# Design review: a nanobody against the strand and helix face of uL22

An arginine on a β-strand of the target, large ribosomal subunit protein uL22 from Gammaproteobacteria, marked the spot where all three CDR loops of the starting nanobody met. A lysine lay just along the same strand, and a neighbouring helix completed the site.

Target sequence: MTQTVTAKLRNYRSSAQKIRELVCLLKGRSVEKALDNLVYCQRKGAIMLKKLLESSIANAENNLGLDIDELIVSKVVVDEGATLKRFRARAKGRGTRILKRTCHVMVELKNMEEE

Starting nanobody (VHH): QVQLVESGGGLVQAGGSLRLSCAVSGRTFSDLYMGWFRQAPGKEREFVAGIDWDGSSTYVADSAKGRFTISRDNAKNSVYLQMDSLKPEDTALYYCAAGDGDIVFFYGPPSQYAYWGQGTQVTVSS

Folding the sequences together gives this model.
């Protein structure tokens, strides 16, 4: 019997594109391998993904009784969130508009039943 | 102070329908993810359905899948549980729950939810 566990994070301060670059470290992999990949990644988005994944694993084990050794990351979906506008003053009276992008991340874990 | 008030419970025959409502006050409703839980006599409280902050993601427990639908109306600060094809096994005290923050776990434990209503009784007769 296959069960899924889903977690969703909103309002992470990064562009969706930057986080999508990290999806290959997780999608389709065992949770153990995904965590290993994230530990050695130097990008700050990897820290967030590791925390999200760790919390999802704990939920699967402690609340649904799923076997951690059989958990696979079946989906990672990254959506664009709101874009925050900032104004930064510069020398000589000029200013620039700075865009601060956000994104939303969903992770789905699935157990693989072995025969 | 955050308050959750359930309504819509009652006695219904098997095969019937009920719509539970939960009105939320004391907090910006769009900051909350919501869930419905139920507890039958002698059993542990169990997850029934959950919905994220804007309603874009919903989840329903396997025992109620295809029969129950969760929804929310952020303009009315309310979350709803439409229960169709009710069975005697659905008899329980139904609780509305709310959590804050930027992470939600669907099928998450009761400890994920910081705010709880008093519950509304649903009784399904055969």
């Amino acid at each position: 019997m296959t069960q899924t566990v889903t977690a969703k994070l909103r309002n992470y301060r990064s562009s969706a594109q930057k986080i999508r670059e990290l999806v290959c470290l997780l999608k389709g992999r065992s949770v153990e391998k995904a965590l290993d990949n994230l530990v050695y990644c130097q990008r700050k988005g990897a820290i967030m993904l590791k925390k999200l994944l760790e919390s999802s694993i704990a939920n699967a084990e402690n609340n649904l009784g799923l076997d951690i050794d059989e958990l696979i990351v079946s989906k990672v979906v990254v959506d664009e969130g709101a874009t925050l506008k900032r104004f930064r003053a510069r020398a000589k009276g000029r200013g620039t508009r700075i865009l601060k992008r956000t994104c939303h991340v969903m992770v789905e874990l699935k157990n693989m039943e072995e025969e | 102070q955050v308050q959750l008030v359930e309504s819509g419970g009652g006695l219904v025959q098997a095969g019937g329908s009920l719509r539970l409502s939960c009105a939320v006050s004391g907090r910006t409703f769009s900051d909350l993810y919501m869930g419905w839980f139920r507890q039958a006599p002698g059993k542990e409280r169990e997850f029934v359905a959950g919905i994220d902050w804007d309603g874009s993601s919903t989840y329903v427990a396997d025992s109620a899948k295809g029969r129950f639908t969760i929804s929310r109306d952020n303009a009315k600060n309310s979350v709803y549980l439409q229960m169709d094809s009710l069975k005697p096994e659905d008899t329980a005290l139904y609780y509305c729950a709310a959590g804050d923050g930027d992470i939600v776990f669907f099928y998450g434990p009761p400890s994920q939810y910081a705010y709880w209503g008093q519950g509304t009784q649903v009784t399904v007769s055969s």

None of these binders was made or assayed, so every structure, contact and binding effect is a prediction. Numbering runs sequentially along each chain and follows no antibody scheme.

In the starting model, CDR3 paired with the target strand, with binder D102, V104 and F106 hydrogen-bonding backbone to backbone with target R10, K8 and T6. Binder D31 and D102 formed salt bridges with R10, binder D52 did so with K8, and binder W53 lay against both. Each step below modified the parent sequence, meaning the best design up to that point, and its mutations were kept only if predicted binding improved.

## CDR2 and the strand-pairing stretch of CDR3

In step 1, S57T+Y59R appeared to improve predicted binding. In CDR2, threonine kept the hydrogen bond that serine had made to target K8. Arginine, like the tyrosine before it, hydrogen-bonded to target T6 and rested against it, but also formed a salt bridge with target E108. That charge pair was a plausible source of the gain, although neither mutation was tried alone. Both were carried forward.

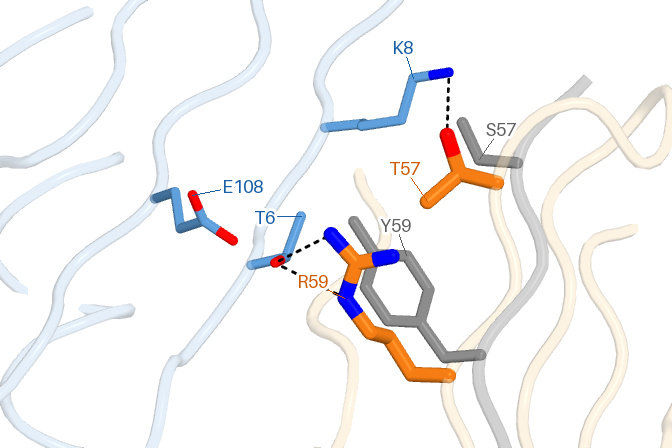
S57T+Y59R beside target T6, K8 and E108, with old side chains in gray, new ones in orange and target residues in blue. Throughout, dashed lines are the polar contacts of just the one model drawn; only those that persist from model to model count as bonds in the text.

Step 2 assessed the F105L variant, whose computed binding was stronger than that of the parent sequence. The CDR3 phenylalanine had touched target A7, S55 and S56, whereas leucine lay against S55 and N59 on the target helix. Next door, binder V104 gained packing against target K8. The smaller side chain may have let the loop settle more comfortably between strand and helix. L105 was kept.

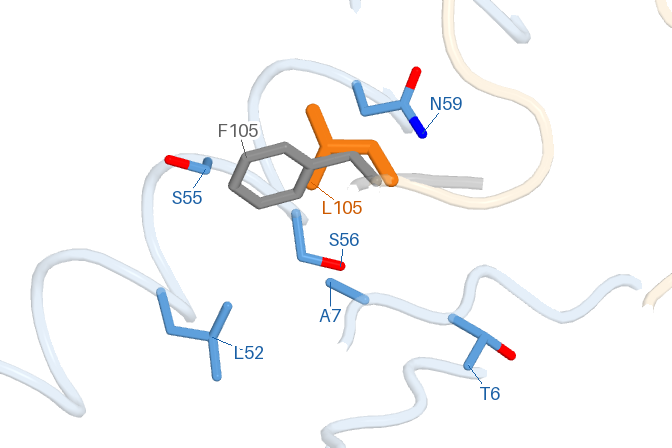
F105L among target T6, A7, L52, S55, S56 and N59.

Step 3 changed CDR3 by D100G+D102E+V104I, and the predicted outcome was an improvement. Binder position 100 had no lasting contact either way. E102 retained the aspartate's backbone pairing, packing and salt bridge with target R10 and added a hydrogen bond to target N11. I104 engaged target K8 as valine had, while binder I103 gained contact with target L52. Longer side chains of the same chemistry may have fitted better, but the credit could not be divided. All three mutations joined the parent sequence.

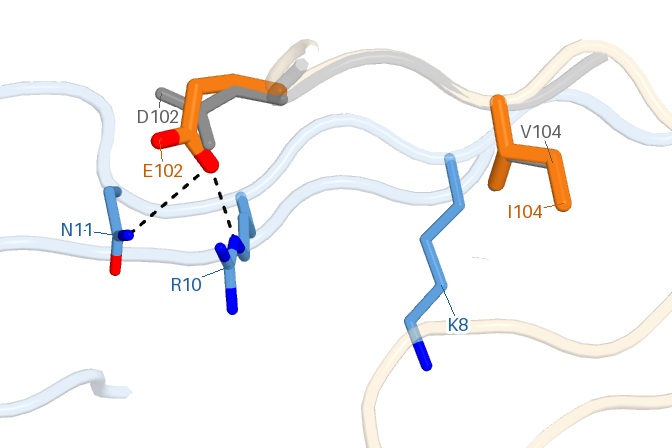
D102E+V104I alongside target K8, R10 and N11.

## The target lysine and the helix face

Step 4 introduced S56K, which, if tested, would be expected to come out about level with the parent sequence. The CDR2 serine had hydrogen-bonded to target K8, and lysine found no steady partner. Losing that bond at no evident cost suggested it contributed little. The binder kept S56.

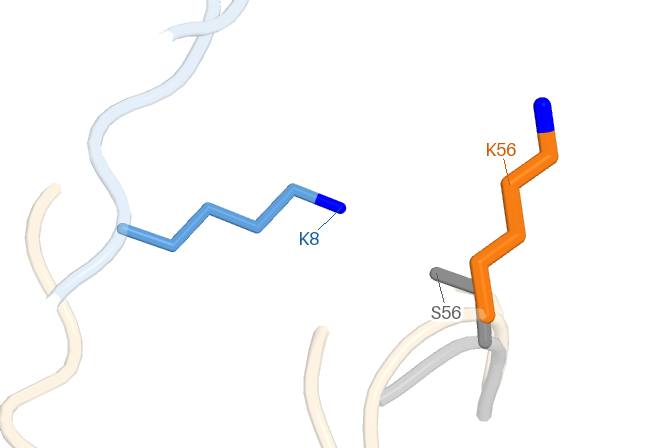
Binder S56K near target K8.

Following L105S+G108H in step 5, the modelled complex showed severely impaired binding. In the parent sequence, L105 had rested on target S55 and N59, and G108 had only grazed N59. The variant could not be placed reliably, so its contacts were unknown. Serine could have removed useful nonpolar packing, or histidine could have crowded a turn that needed glycine's flexibility.

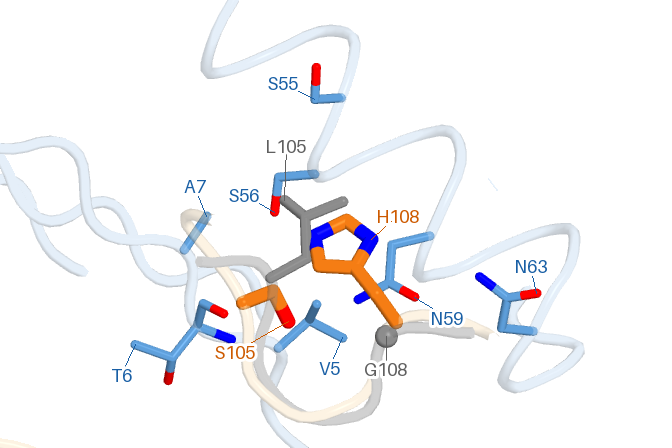
L105S+G108H laid onto the earlier design's pose, with target V5, T6, A7, S55, S56, N59 and N63.

In step 6, I104E+L105F was predicted to reduce affinity sharply relative to the parent sequence. Binder I104 had paired with and leaned on target K8, and L105 had met the helix, but the variant had no dependable binding mode. Glutamate near a lysine can look attractive, yet it is a poorer strand former than isoleucine and offers less nonpolar surface. Restoring phenylalanine also undid step 2, so glutamate could not take all the blame.

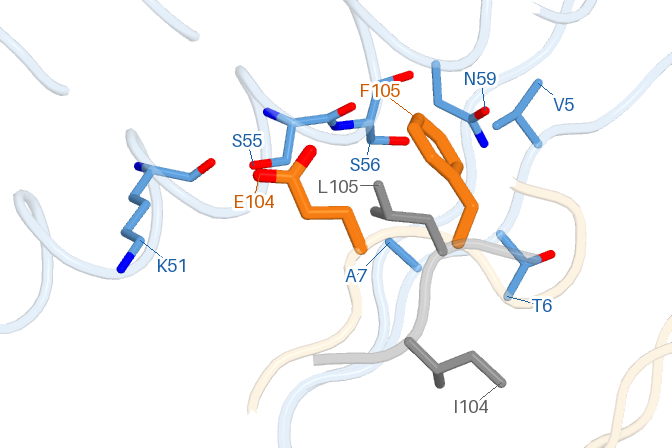
I104E+L105F superimposed on the earlier design's pose, with target residues including A7, K51, S55 and N59.

## Side chains around target K8, L9 and R10

Step 7 brought D52S+E102R, which appeared to weaken predicted binding greatly. Binder D52 and E102 had formed salt bridges with target K8 and R10, respectively. The variant lacked both acids, put a positive charge at the position facing R10, and yielded no trustworthy pose. Lost charge complementarity was the likely cause, though the share of each mutation remained unknown.

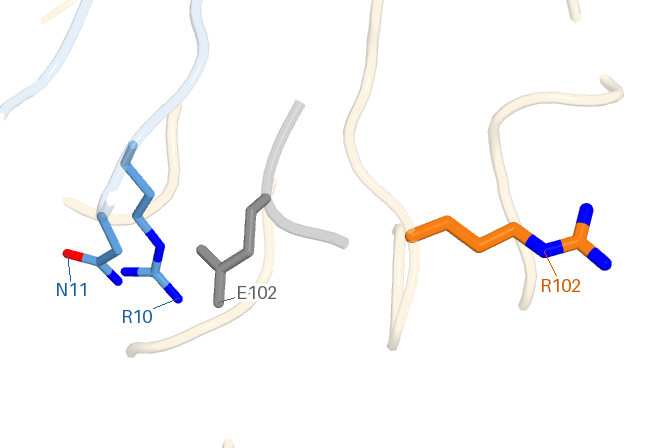
E102R laid onto the earlier design's pose beside target R10 and N11.

The variant assessed in step 8 was R59A+I103Y, and its modelled binding was far weaker than that of the parent sequence. Alanine gave up the arginine's contacts with target T6 and E108. Tyrosine kept the isoleucine's contacts with target L9 and L52 and extended to A7 and S55, while binder T57 and F106 gained packing against target K8. The broader contact did not rescue the design. The missing arginine, an oversized ring between strand and helix, or both could have been responsible.

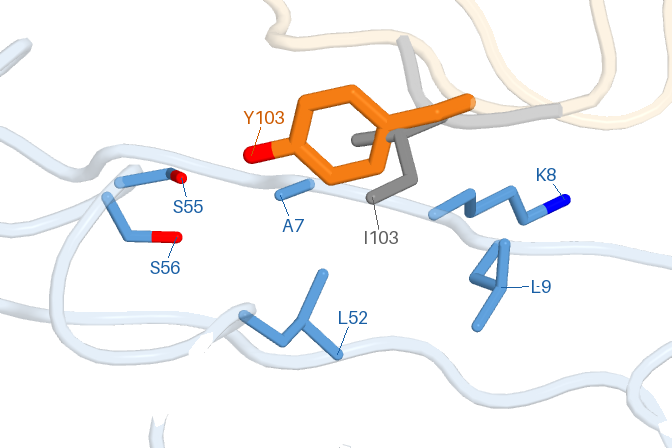
I103Y among target A7, K8, L9, L52, S55 and S56.

Step 9 made a single change, W53L, and the computed result was a steep decline in binding. The CDR2 tryptophan had lain across target K8 and R10, and with leucine the nanobody no longer took up a well-defined position. Here the loss could be assigned to one residue. An indole ring can cover the long stems of lysine and arginine and interact with their charges, which leucine presumably could not match.

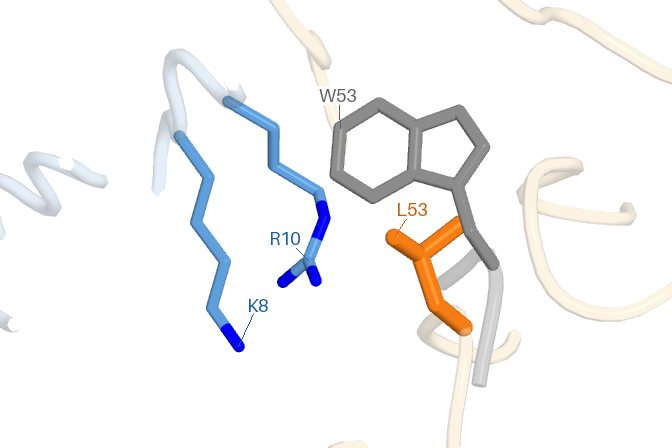
W53L next to target K8 and R10.

If S56Q+I103E from step 10 were tested, it would be expected to fall far behind the parent sequence. Binder S56 had bonded to target K8, and I103 had nestled against target L9 and L52. No reliable geometry emerged for the variant. Since binder position 56 had tolerated lysine, suspicion fell mainly on placing a carboxylate against the target's leucines.

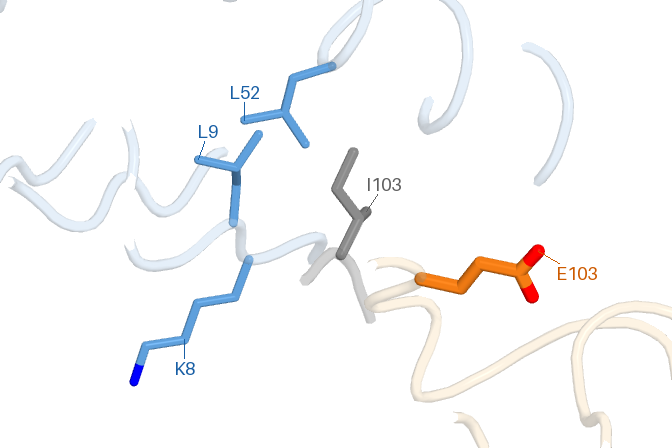
I103E overlaid on the earlier design's pose, with target K8, L9 and L52.

## The two ends of the paired strand

Following S30T+Y107Q in step 11, the complex showed improved predicted binding. In CDR1, S30 had by then been only brushing target R10, whereas T30 made a backbone hydrogen bond to it. In CDR3, glutamine preserved the tyrosine's contact with target L64, hydrogen-bonded to the backbone of target T4 and T6, and used its own backbone to bond to target N59. Binder I103 lost contact with target L52, and binder F106 lost a backbone bond to N59. The new polar contacts may have outweighed these losses, and both mutations were carried forward.

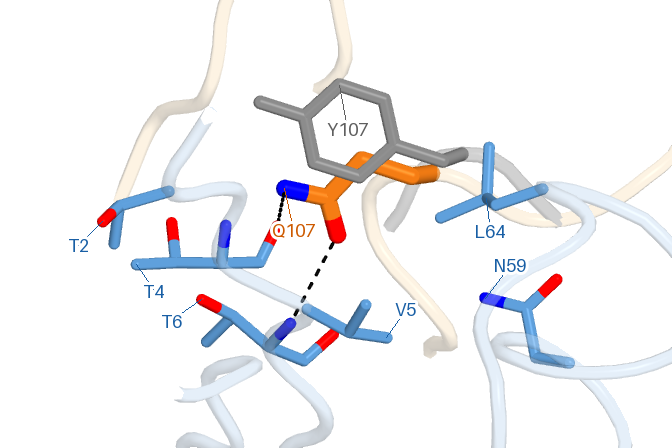
Y107Q amid target T2, T4, V5, T6, N59 and L64.

In step 12, T30N+F106W was predicted to lower affinity substantially compared with the new parent sequence. Asparagine made only glancing contact with target R10. Tryptophan kept the phenylalanine's pairing and packing with target T6 and regained the backbone bond to target N59. However, binder I104 lost its packing against target K8, and Q107 lost its bond to target T4. The larger ring may have disturbed its neighbours, though the loosened CDR1 contact could also have mattered.

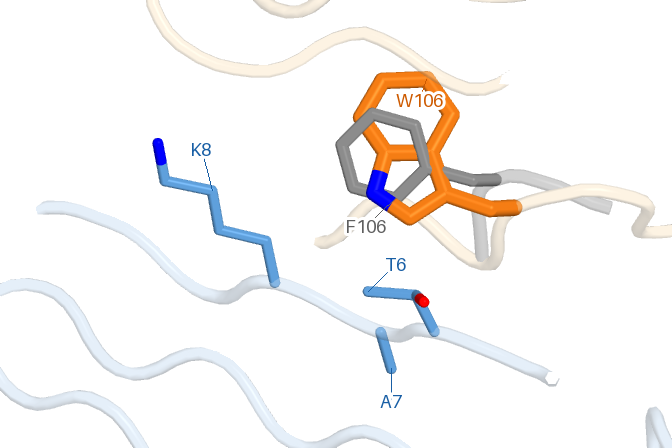
F106W beside target T6, A7 and K8.

W53Q+S56A, in step 13, appeared to impair modelled binding severely. Glutamine touched target R10 but no longer covered K8, and alanine could not make the serine's hydrogen bond to K8. Binder D52 and D54 gained salt bridges to R10, and I103 recovered contact with target L52. Meanwhile R10 lost its hydrogen bond with binder T30, its salt bridge with D31 and its packing with E102. Together with step 9, this reshuffling suggested that tryptophan helped organize the target's basic side chains.

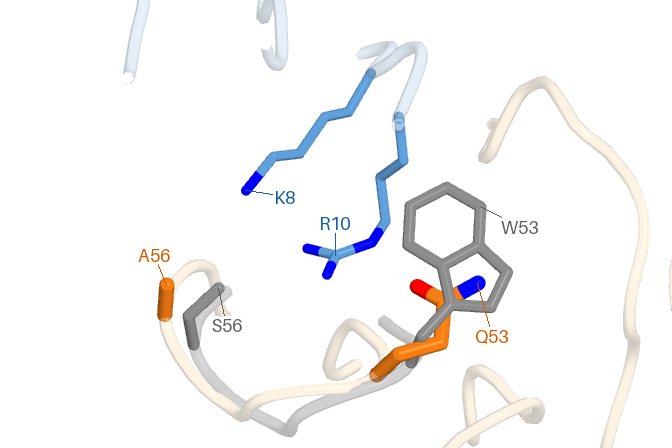
W53Q+S56A facing target K8 and R10.

Step 14 examined Q107T+P109N, whose predicted binding was much weaker than that of the parent sequence. Threonine hydrogen-bonded to target N59 but lacked the glutamine's contacts with target T4, T6 and L64. Proline had sat against target N63, whereas asparagine only skimmed N59 and N63. Binder L105 gained contact with target A7. Shorter reach at position 107 and the loss of proline's rigidity were both plausible causes.

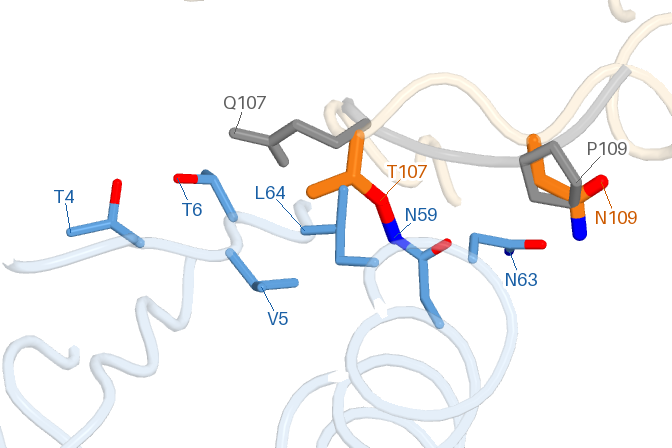
Q107T+P109N with target T4, V5, T6, N59, N63 and L64.

Step 15 altered the binder by E102L+I103L+P109A, and computed binding dropped markedly. The original residues had engaged target R10, L9 and N63, respectively, but the variant's placement was too uncertain to assign contacts. Leucine at 102 could not form a salt bridge, which echoed the removal of that acid in step 7. In both steps, though, other mutations came with it.

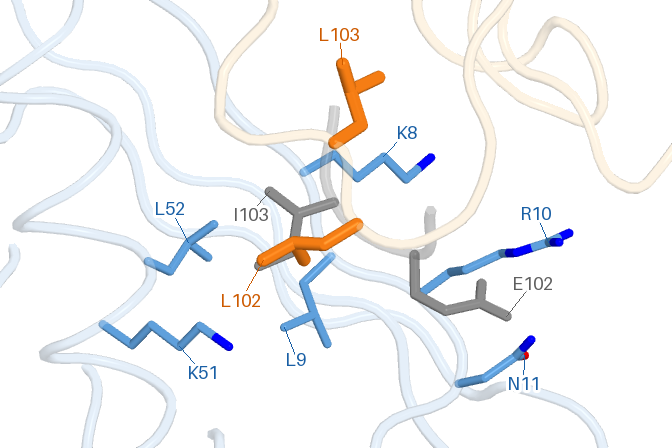
E102L+I103L laid onto the earlier design's pose, with target K8, L9, R10, N11, K51 and L52.

## The CDR2 surface and the helix contact

Step 16 combined D52Y+W53L, a variant expected to finish far behind the parent sequence if tested. It removed both the acid paired with target K8 and the ring spanning K8 and R10, and no convincing complex resulted. W53L alone had been very damaging in step 9, so this said little about tyrosine at 52 beyond its failure to compensate.

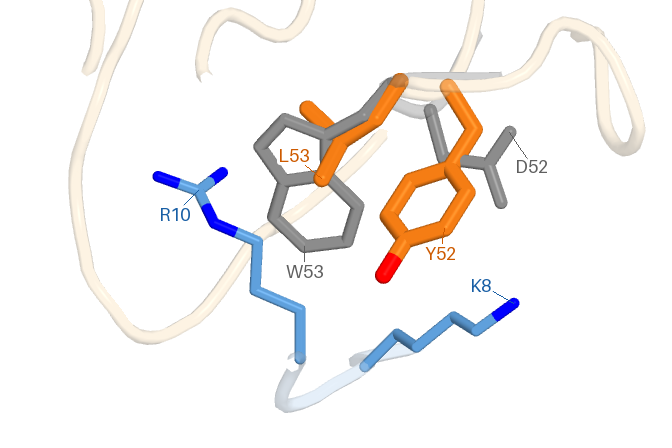
D52Y+W53L near target K8 and R10.

After R59Y+L105F in step 17, the modelled complex showed impaired binding, though the drop was smaller than in step 16. Both mutations restored starting residues. Arginine had bonded to and packed against target T6, by then without its E108 salt bridge, while tyrosine merely brushed target T4. Phenylalanine added target A7 and S56 to the leucine's contacts, and binder Q107 gained contact with target V5. The decline was consistent with step 2, where the wider-reaching ring had also been less favorable, but the lost T6 contact could have contributed.

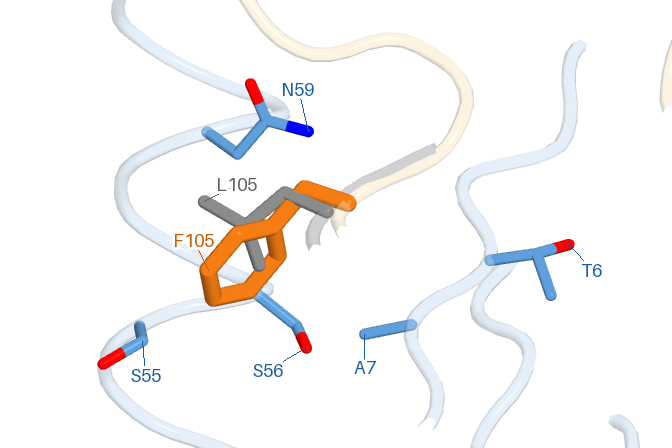
L105F among target T6, A7, S55, S56 and N59.

In step 18, S56N was predicted to leave affinity about the same as that of the parent sequence. Asparagine scarcely touched target K8, where serine had made a hydrogen bond. As in step 4, that bond seemed dispensable, and the parent sequence stood.

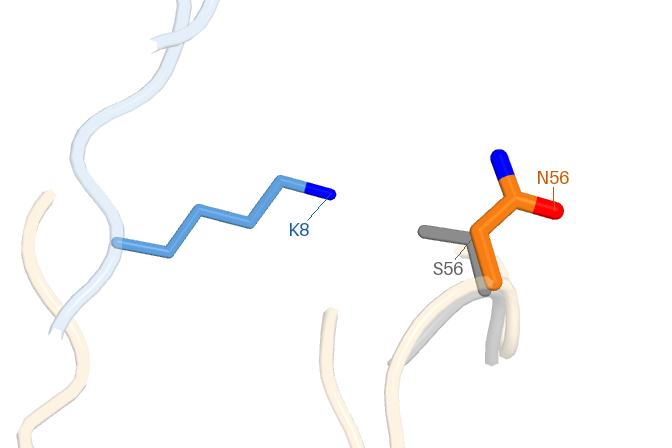
Binder S56N beside target K8.

## The interface as a whole

The best design was the one reached in step 11, carrying S30T+S57T+Y59R+D100G+D102E+V104I+F105L+Y107Q. It was predicted to bind far better than the starting nanobody, and its interface was modelled with confidence.

Final sequence: QVQLVESGGGLVQAGGSLRLSCAVSGRTFTDLYMGWFRQAPGKEREFVAGIDWDGSTTRVADSAKGRFTISRDNAKNSVYLQMDSLKPEDTALYYCAAGGGEIILFQGPPSQYAYWGQGTQVTVSS

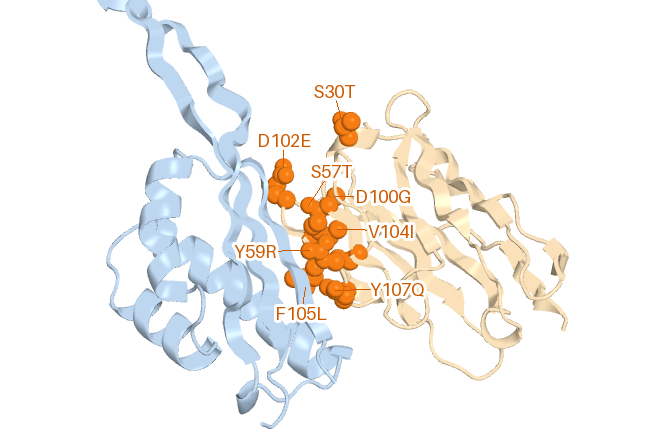
The whole final complex, with the target in pale blue, the binder in pale orange and side chains that differ from the start as orange spheres.

The predictions favored a CDR3 whose backbone paired with target R10, K8 and T6 through binder positions 102, 104 and 106. The preferred side chains were an acid at 102, branched hydrophobic residues at 103 and 104, leucine over phenylalanine at 105, and phenylalanine at 106. Glutamine at 107 linked the target's strand and helix, and proline at 109 rested on target N63. Apart from leucine at 105, these preferences were inferred from combined mutations.

Outside CDR3, the clearest predicted need was binder W53 across target K8 and R10, accompanied by the acids D31 and D52. Binder T30 and R59 belonged to favorable combinations, although the arginine's bridge to target E108, like the bond from binder E102 to target N11, was absent from the final model. Binder position 56 accepted lysine or asparagine with little change.

The predictions argued against replacing W53, and against combinations that removed the acids facing target K8 and R10, put charge at binder 103 or 104, enlarged 103 or 106, or stripped the helix contacts at 105, 107 and 109. They favored a binder that met the target's basic pair with acids and a broad aromatic ring, and followed its strand with closely fitting, mostly nonpolar side chains.